How can a small helical protein hold on to a surface that mixes oily side chains with polar and charged ones? Nonpolar groups gain from being covered, while polar groups need new partners when they lose their water. That is the problem posed by this site on a DUF2147 domain-containing protein from a Bacteroidales bacterium.

Target sequence: MNFKYFLFCSLVCISNLAFSQNKADEILGKWLTEKKDAVVQIFKTSDNKYAGKVIWLEKPLDENGQPIKDKMNPKPELRSRQIMGLIFLGGFEYKNNEWVNGIIYDAESGNTYKAKIALRDKNTLDLRGYVGSPMFGRTTTWTRRNDK

Starting minibinder, 93 residues: MSEKKFEKMLKKYKKEMKELFEKLKKKYSGDAKKILEEIEKYVDKGKYALAFNLLMKLIEEFPEMDEEREKLLKELWEKHMDVLDLIREFFEE

Computed backbone of the complex, before any changes:
Amino acid sequence: MNFKYFLFCSLVCISNLAFSQNKADEILGKWLTEKKDAVVQIFKTSDNKYAGKVIWLEKPLDENGQPIKDKMNPKPELRSRQIMGLIFLGGFEYKNNEWVNGIIYDAESGNTYKAKIALRDKNTLDLRGYVGSPMFGRTTTWTRRNDK
Amino acid sequence: MSEKKFEKMLKKYKKEMKELFEKLKKKYSGDAKKILEEIEKYVDKGKYALAFNLLMKLIEEFPEMDEEREKLLKELWEKHMDVLDLIREFFEE
């Protein structure tokens, strides 16, 4: 008798949460950068925000045949870390069909920018890095990779 | 690109930035103007990455601006990005 009542209660509460999570999770996956020199994996962090790490580089080795490193980092103790596997995007929150309040670290300059992401479609995202307001920024377009 | 083409494009961009500095100096005063003048000095010396770091500082520390200053600063920002891109393209080849 009582067992049947539990089955009816559990089915109603889930659909709206799943719909919201599906939209926010649309940026998950592997993305080729605009210059086609890196692939970035966007993943969900434990705080339900989004981050990104380098998983492939067109030019992974320096002139001495060693993995390229984060040499321009303003902190001397971080300069020996590899670019491969680096988490350089983070803190993005899904809001109003955008992923906002994030940051992007640019290993070439050593600078960190505020950032936001929008999907143009399921296979194309626009990432805007900026200083202060989005007016002082640059937008790059990344394309989804379905395999490697 | 050839060295000759690179030098020509860089000279054009520096001239355009110089014109923007002249207009912007009329729109700033005090400490903000001192930073702007330091940015211009580094551009003149060809130290474009250091100049860009100071430009970011100017934007972050002095965020309130009227519409005219905002337009000029955006133009300077975009031209500075063009210079950095040009340098990266030339030296990556």

All structures and binding outcomes here are computed, and none is measured. Each variant is made from, and compared with, the working design, meaning the best so far.

Is the I59Y variant worse at binding the target than the starting design?

Result: Yes, it is predicted to be far worse. Binder Ile59, in helix 3, rests against target Val131 and Phe136, whereas the tyrosine variant cannot be placed reliably. A large ring with a polar tip probably fits this nonpolar spot poorly. The starting design stays.

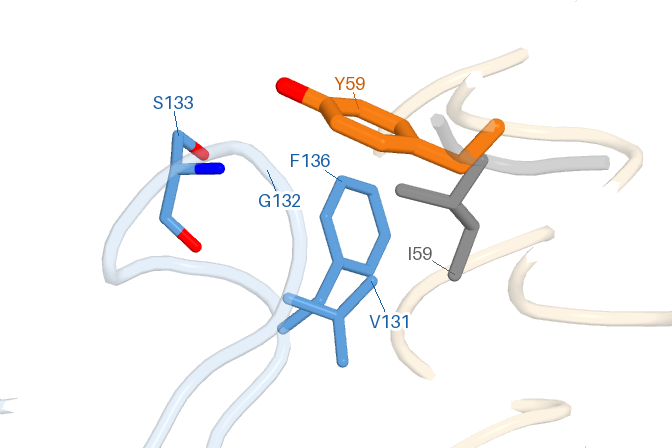
I59Y is overlaid on the earlier pose, with the old side chain gray, the new one orange, and target Val131, Gly132, Ser133 and Phe136 blue. Throughout, dashed lines are the polar contacts of just the one model drawn; a bond that most other predictions lack is treated as absent in the text.

How would you characterise the effect of E60L+E70Q on binding?

Result: Favourable, as predicted binding improves. Binder Leu60 in helix 3 touches target Val131, and binder Gln70 in helix 4 touches target Met135, just as the glutamates do. Removing charge beside these oily groups may make them easier to bury, though neither substitution is tested alone. Both carry forward.

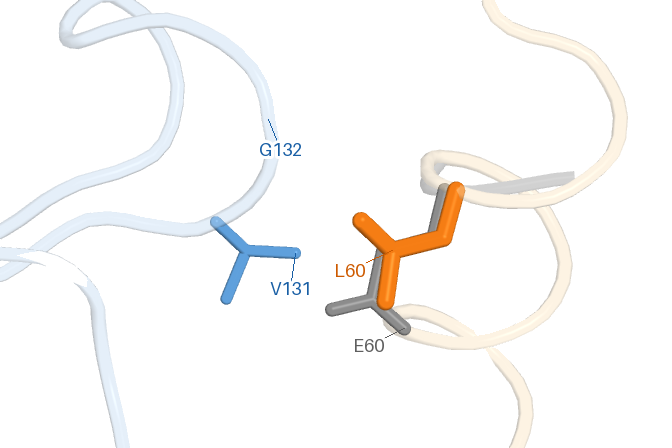
E60L is shown with target Val131 and Gly132.

Would W77F be considered an affinity-maturing change?

Result: Yes, modelled affinity rises. At binder position 77 in helix 4, either ring covers target Val131, Phe136 and Gly137. Phenylalanine gives up tryptophan's hydrogen bond to the target Gly137 backbone, which suggests that nonpolar fit matters more here. Binder Arg88 also gains contact with target Glu108. This becomes the working design.

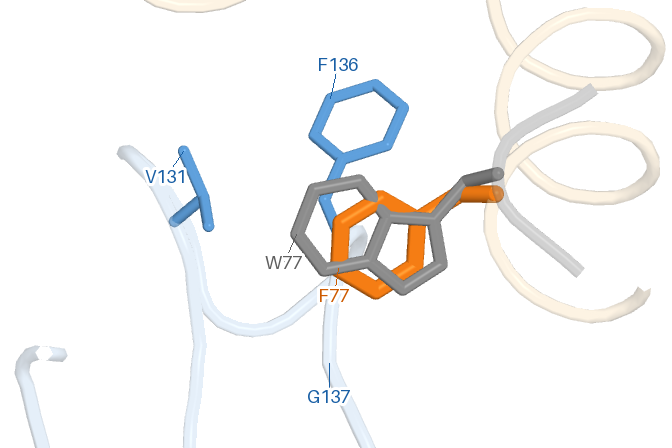
W77F is shown with target Val131, Phe136 and Gly137.

Does binding get worse or better with F52H+M81E?

Result: Far worse, by prediction. In the working design, binder Phe52 in helix 3 lies against target Tyr113, and binder Met81 in helix 4 against target Arg138. The variant has no dependable bound arrangement. Making both contacts polar may cost packing, but the two effects cannot be separated. The pair is dropped.

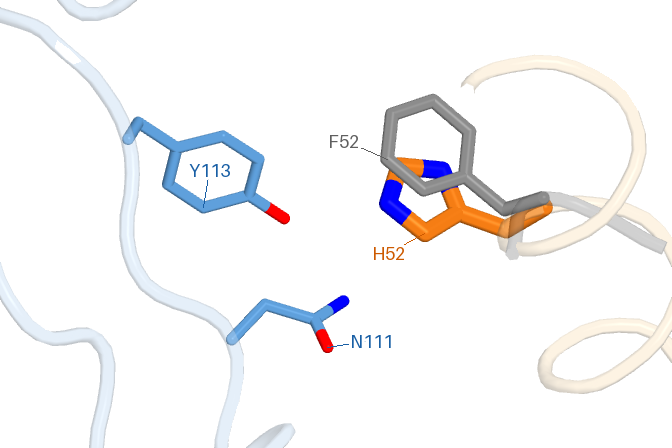
F52H is overlaid on the earlier pose beside target Asn111 and Tyr113.

Is K74L+F77M worse at binding than the working design?

Result: Yes, it is computed to be worse. Binder position 74 in helix 4 switches from target Met135 to Phe136, which binder Gln70 now also touches. Binder Met77 keeps target Phe136 and Gly137 but loses Val131. A flexible chain may cover this patch less well than a ring, although K74L could contribute. Neither is kept.

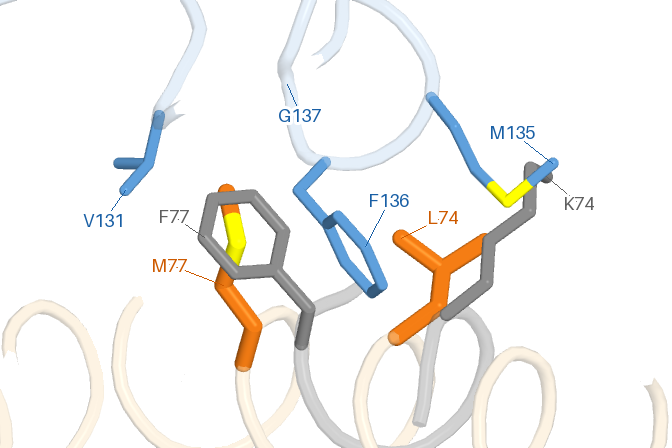
K74L+F77M is shown with target Val131, Met135, Phe136 and Gly137.

What effect does M81E+E92K have on binding?

Result: Strongly unfavourable, with predicted binding far poorer. Beforehand, binder Met81 leans on target Arg138, while binder Glu92, at the end of helix 4, has a backbone hydrogen bond with target Lys59 and sits near the similarly charged target Glu108. Afterwards, no placement is trustworthy. M81E now appears in two such variants, making it a suspect without isolating it. The working design stands.

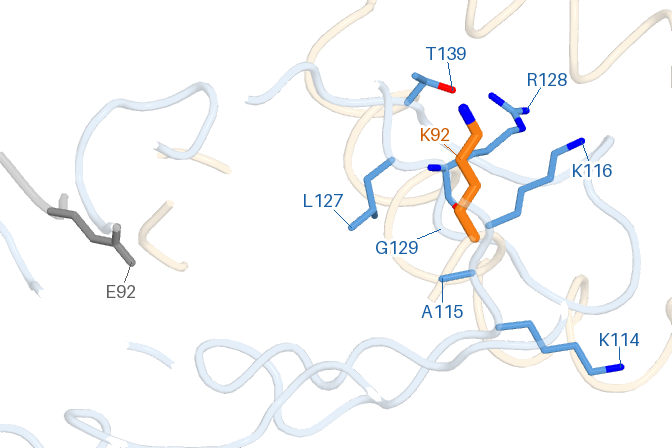
E92K is overlaid on the earlier pose, with target residues including Lys114, Lys116, Arg128 and Thr139.

Would I59F+D85E count as affinity maturation?

Result: No, expected affinity erodes sharply. Binder Ile59 normally meets target Val131 and Phe136, and binder Asp85 in helix 4 forms a salt bridge with target Arg138. The variant's contacts are too uncertain to describe. Given I59Y, a poorly fitting ring is a plausible cause, though the longer acid may also matter. Both are discarded.

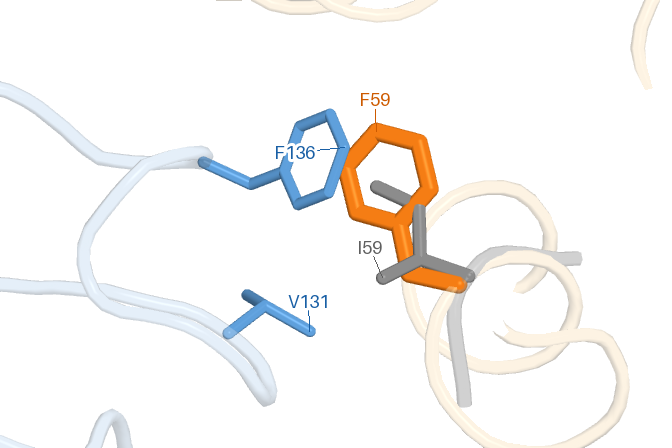
I59F is shown with target Val131 and Phe136.

Can you tell whether binding gets worse or better with I59V+F77M?

Result: Much worse, according to the prediction. Binder Val59 retains isoleucine's partners, target Val131 and Phe136. Binder Met77 touches both but loses target Gly137, while binder Lys74 gains target Phe136. These modest shifts do not explain so large a drop, though trimming two side chains over one patch may loosen it. Neither carries forward.

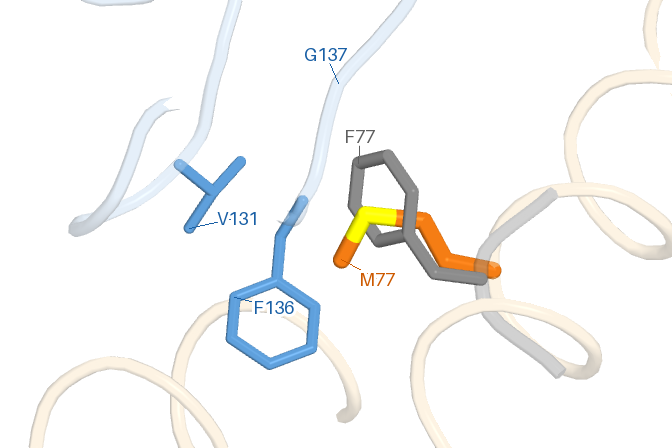
F77M is shown with target Val131, Phe136 and Gly137.

Does M81K+R88E bind less well than the working design?

Result: Yes, its modelled binding is worse. Binder Lys81 still lies along target Arg138, but brings a positive charge to it. Binder Arg88 in helix 4 pairs with target Asp106 and Glu108, whereas its glutamate replacement pairs with target Lys35 and faces the negative Glu108. The charge match is probably poorer overall, and the variant is set aside.

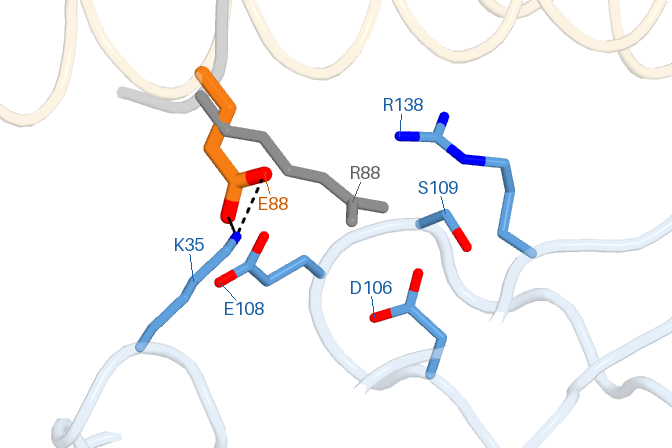
R88E is shown with target Lys35, Asp106, Glu108 and Arg138.

How would you characterise the effect of F52H+N53K?

Result: Favourable, since computed binding improves. Binder His52 hydrogen-bonds to target Tyr113 in place of phenylalanine's packing, and binder Lys53 preserves asparagine's hydrogen bond to target Asn111. Elsewhere, binder Glu92 gains a salt bridge with target Lys35, and binder Met65, in a loop, leaves target Phe136. The new polar pairings may help. Histidine's acceptance here also points further towards M81E as the trouble in F52H+M81E. Both new substitutions join the working design.

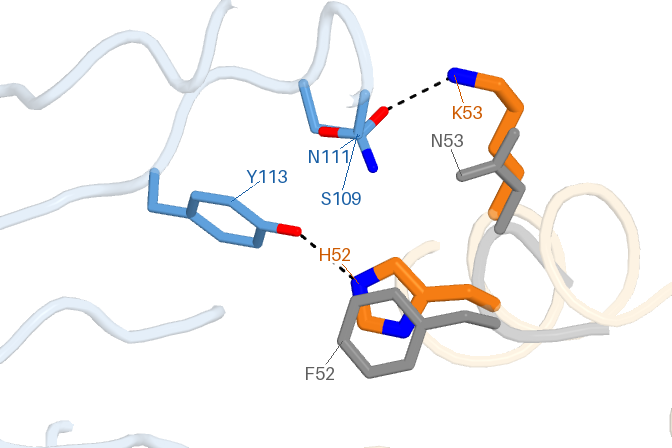
F52H+N53K is shown with target Ser109, Asn111 and Tyr113.

Is D85H+R88L an affinity-maturing change?

Result: No, predicted affinity falls steeply. Binder His85 touches and hydrogen-bonds to target Arg138 but lacks aspartate's salt bridge. Binder Leu88 only grazes target Glu108, forfeiting arginine's bridges to it and to target Asp106. Binder Glu78 also loses a backbone hydrogen bond with target Arg138. This region appears to need complementary charges, and the pair is rejected.

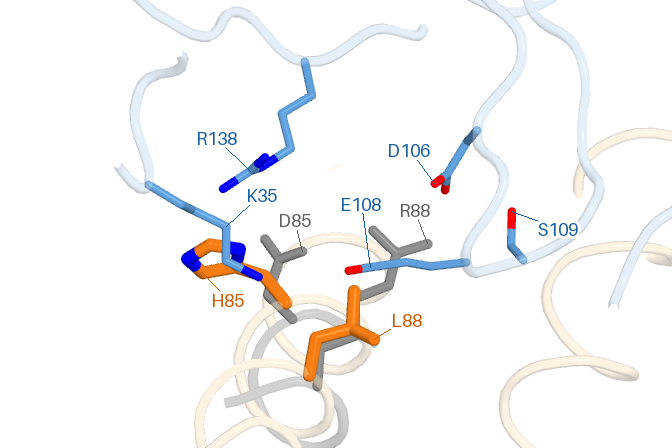
D85H+R88L is shown with target Lys35, Asp106, Glu108 and Arg138.

Does R69Q+V83A make binding worse or better?

Result: Better, as modelled. Neither binder position, both in helix 4, has a consistent target contact before or after. Binder Met56 and Met65 regain contact with target Asn111 and Phe136 respectively, while binder Glu92 loses its bridge to target Lys35. Contacts at the substituted positions do not explain the gain, which may be indirect. Both substitutions are kept.

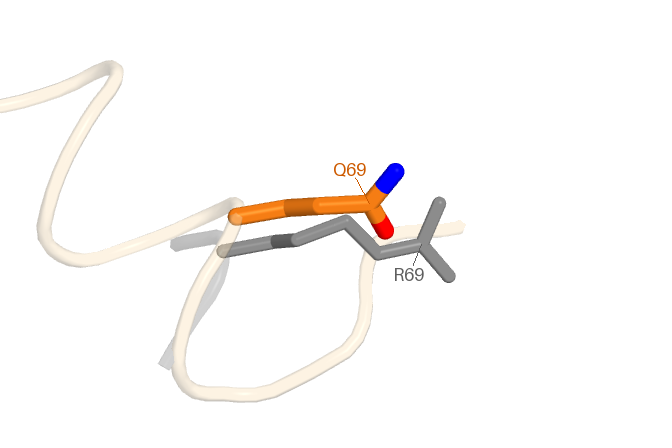
R69Q is shown with no target residue near enough to draw.

Is I59V+R88K worse at binding than the working design?

Result: Yes, it is expected to be worse. Binder Val59 still meets target Val131 and Phe136. Binder Lys88 keeps the bridge to target Glu108, loses that to target Asp106 and sits near the positive target Lys35. Arginine's broad tip may span both acids better, and valine may fill less space. Neither is adopted.

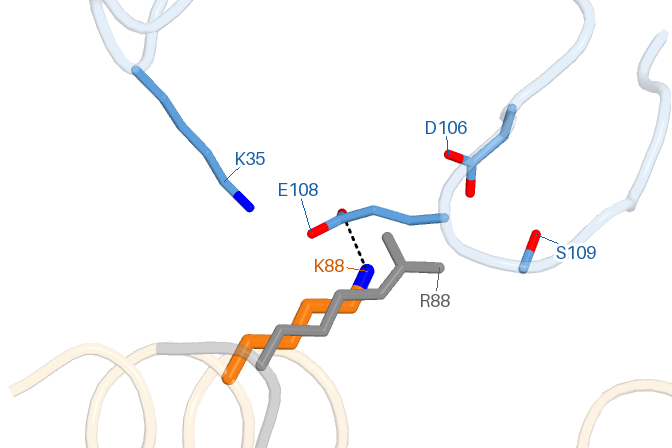
R88K is shown with target Lys35, Asp106, Glu108 and Ser109.

What is the effect of H52A+L60F on binding?

Result: Unfavourable, as predicted binding suffers greatly. In the working design, binder His52 bonds to target Tyr113 and binder Leu60 touches target Val131, but the variant finds no convincing position. Alanine cannot supply that hydrogen bond and phenylalanine may be too bulky, so either could be responsible. The working design is unchanged.

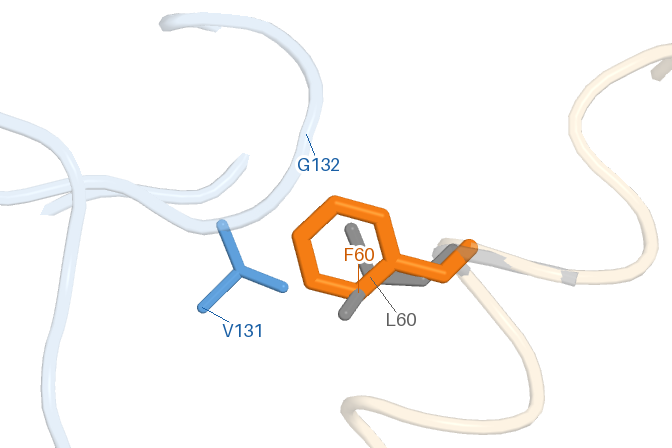
L60F is shown with target Val131 and Gly132.

Would K53N+M56Y mature affinity?

Result: No, computed affinity drops a long way. Binder Asn53, like lysine, hydrogen-bonds to target Asn111. Binder Tyr56 in helix 3 keeps methionine's contacts with target Asn111, Tyr113 and Val131 and adds a hydrogen bond to the target Thr112 backbone. However, binder Glu78 loses its backbone bond with target Arg138. The rigid ring might shift the fit, but the contacts leave the size of the loss unexplained. The variant is dropped.

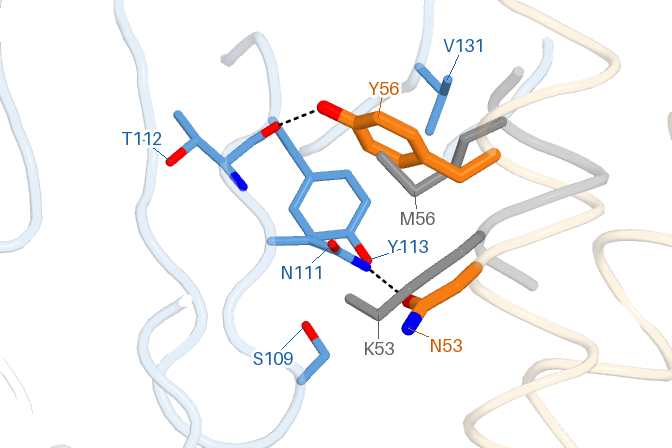
K53N+M56Y is shown with target Asn111, Thr112, Tyr113 and Val131.

The best design overall carries F52H+N53K+E60L+R69Q+E70Q+W77F+V83A. It is predicted to bind far better than the start, with a confidently modelled interface.

Final sequence: MSEKKFEKMLKKYKKEMKELFEKLKKKYSGDAKKILEEIEKYVDKGKYALAHKLLMKLILEFPEMDEEQQKLLKELFEKHMDALDLIREFFEE

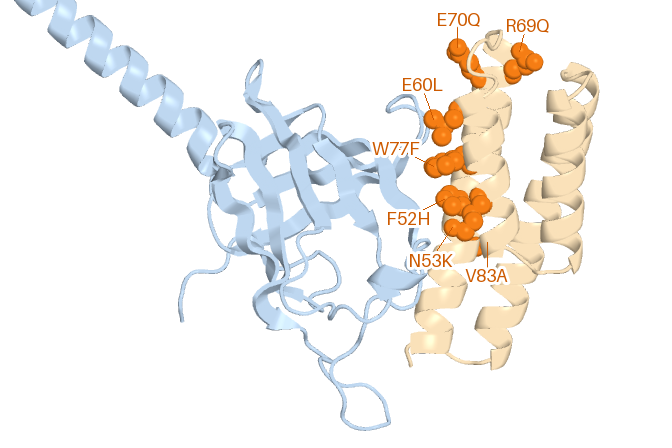
The final complex shows the target in pale blue and the binder in pale orange, with side chains that differ from the start as orange spheres.

The predictions favour closely fitted, uncharged cover for target Val131, Met135 and Phe136, supplied by binder Met56, Ile59, Leu60, Met65, Gln70, Leu73 and Phe77. Beside this patch, they favour hydrogen-bonding side chains, binder His52 and Lys53, facing target Tyr113 and Asn111. At the charged edge, binder Met81 and the acids Asp82 and Asp85 meet target Arg138, while binder Arg88 spans target Asp106 and Glu108.

Single substitutions in the binder support phenylalanine over tryptophan at 77 and isoleucine over tyrosine at 59. Less certainly, because the evidence comes from pairs, the predictions favour avoiding valine or phenylalanine at 59, aromatic rings at 56 and 60, methionine at 77, either charge at 81, and replacement of Asp85 or Arg88.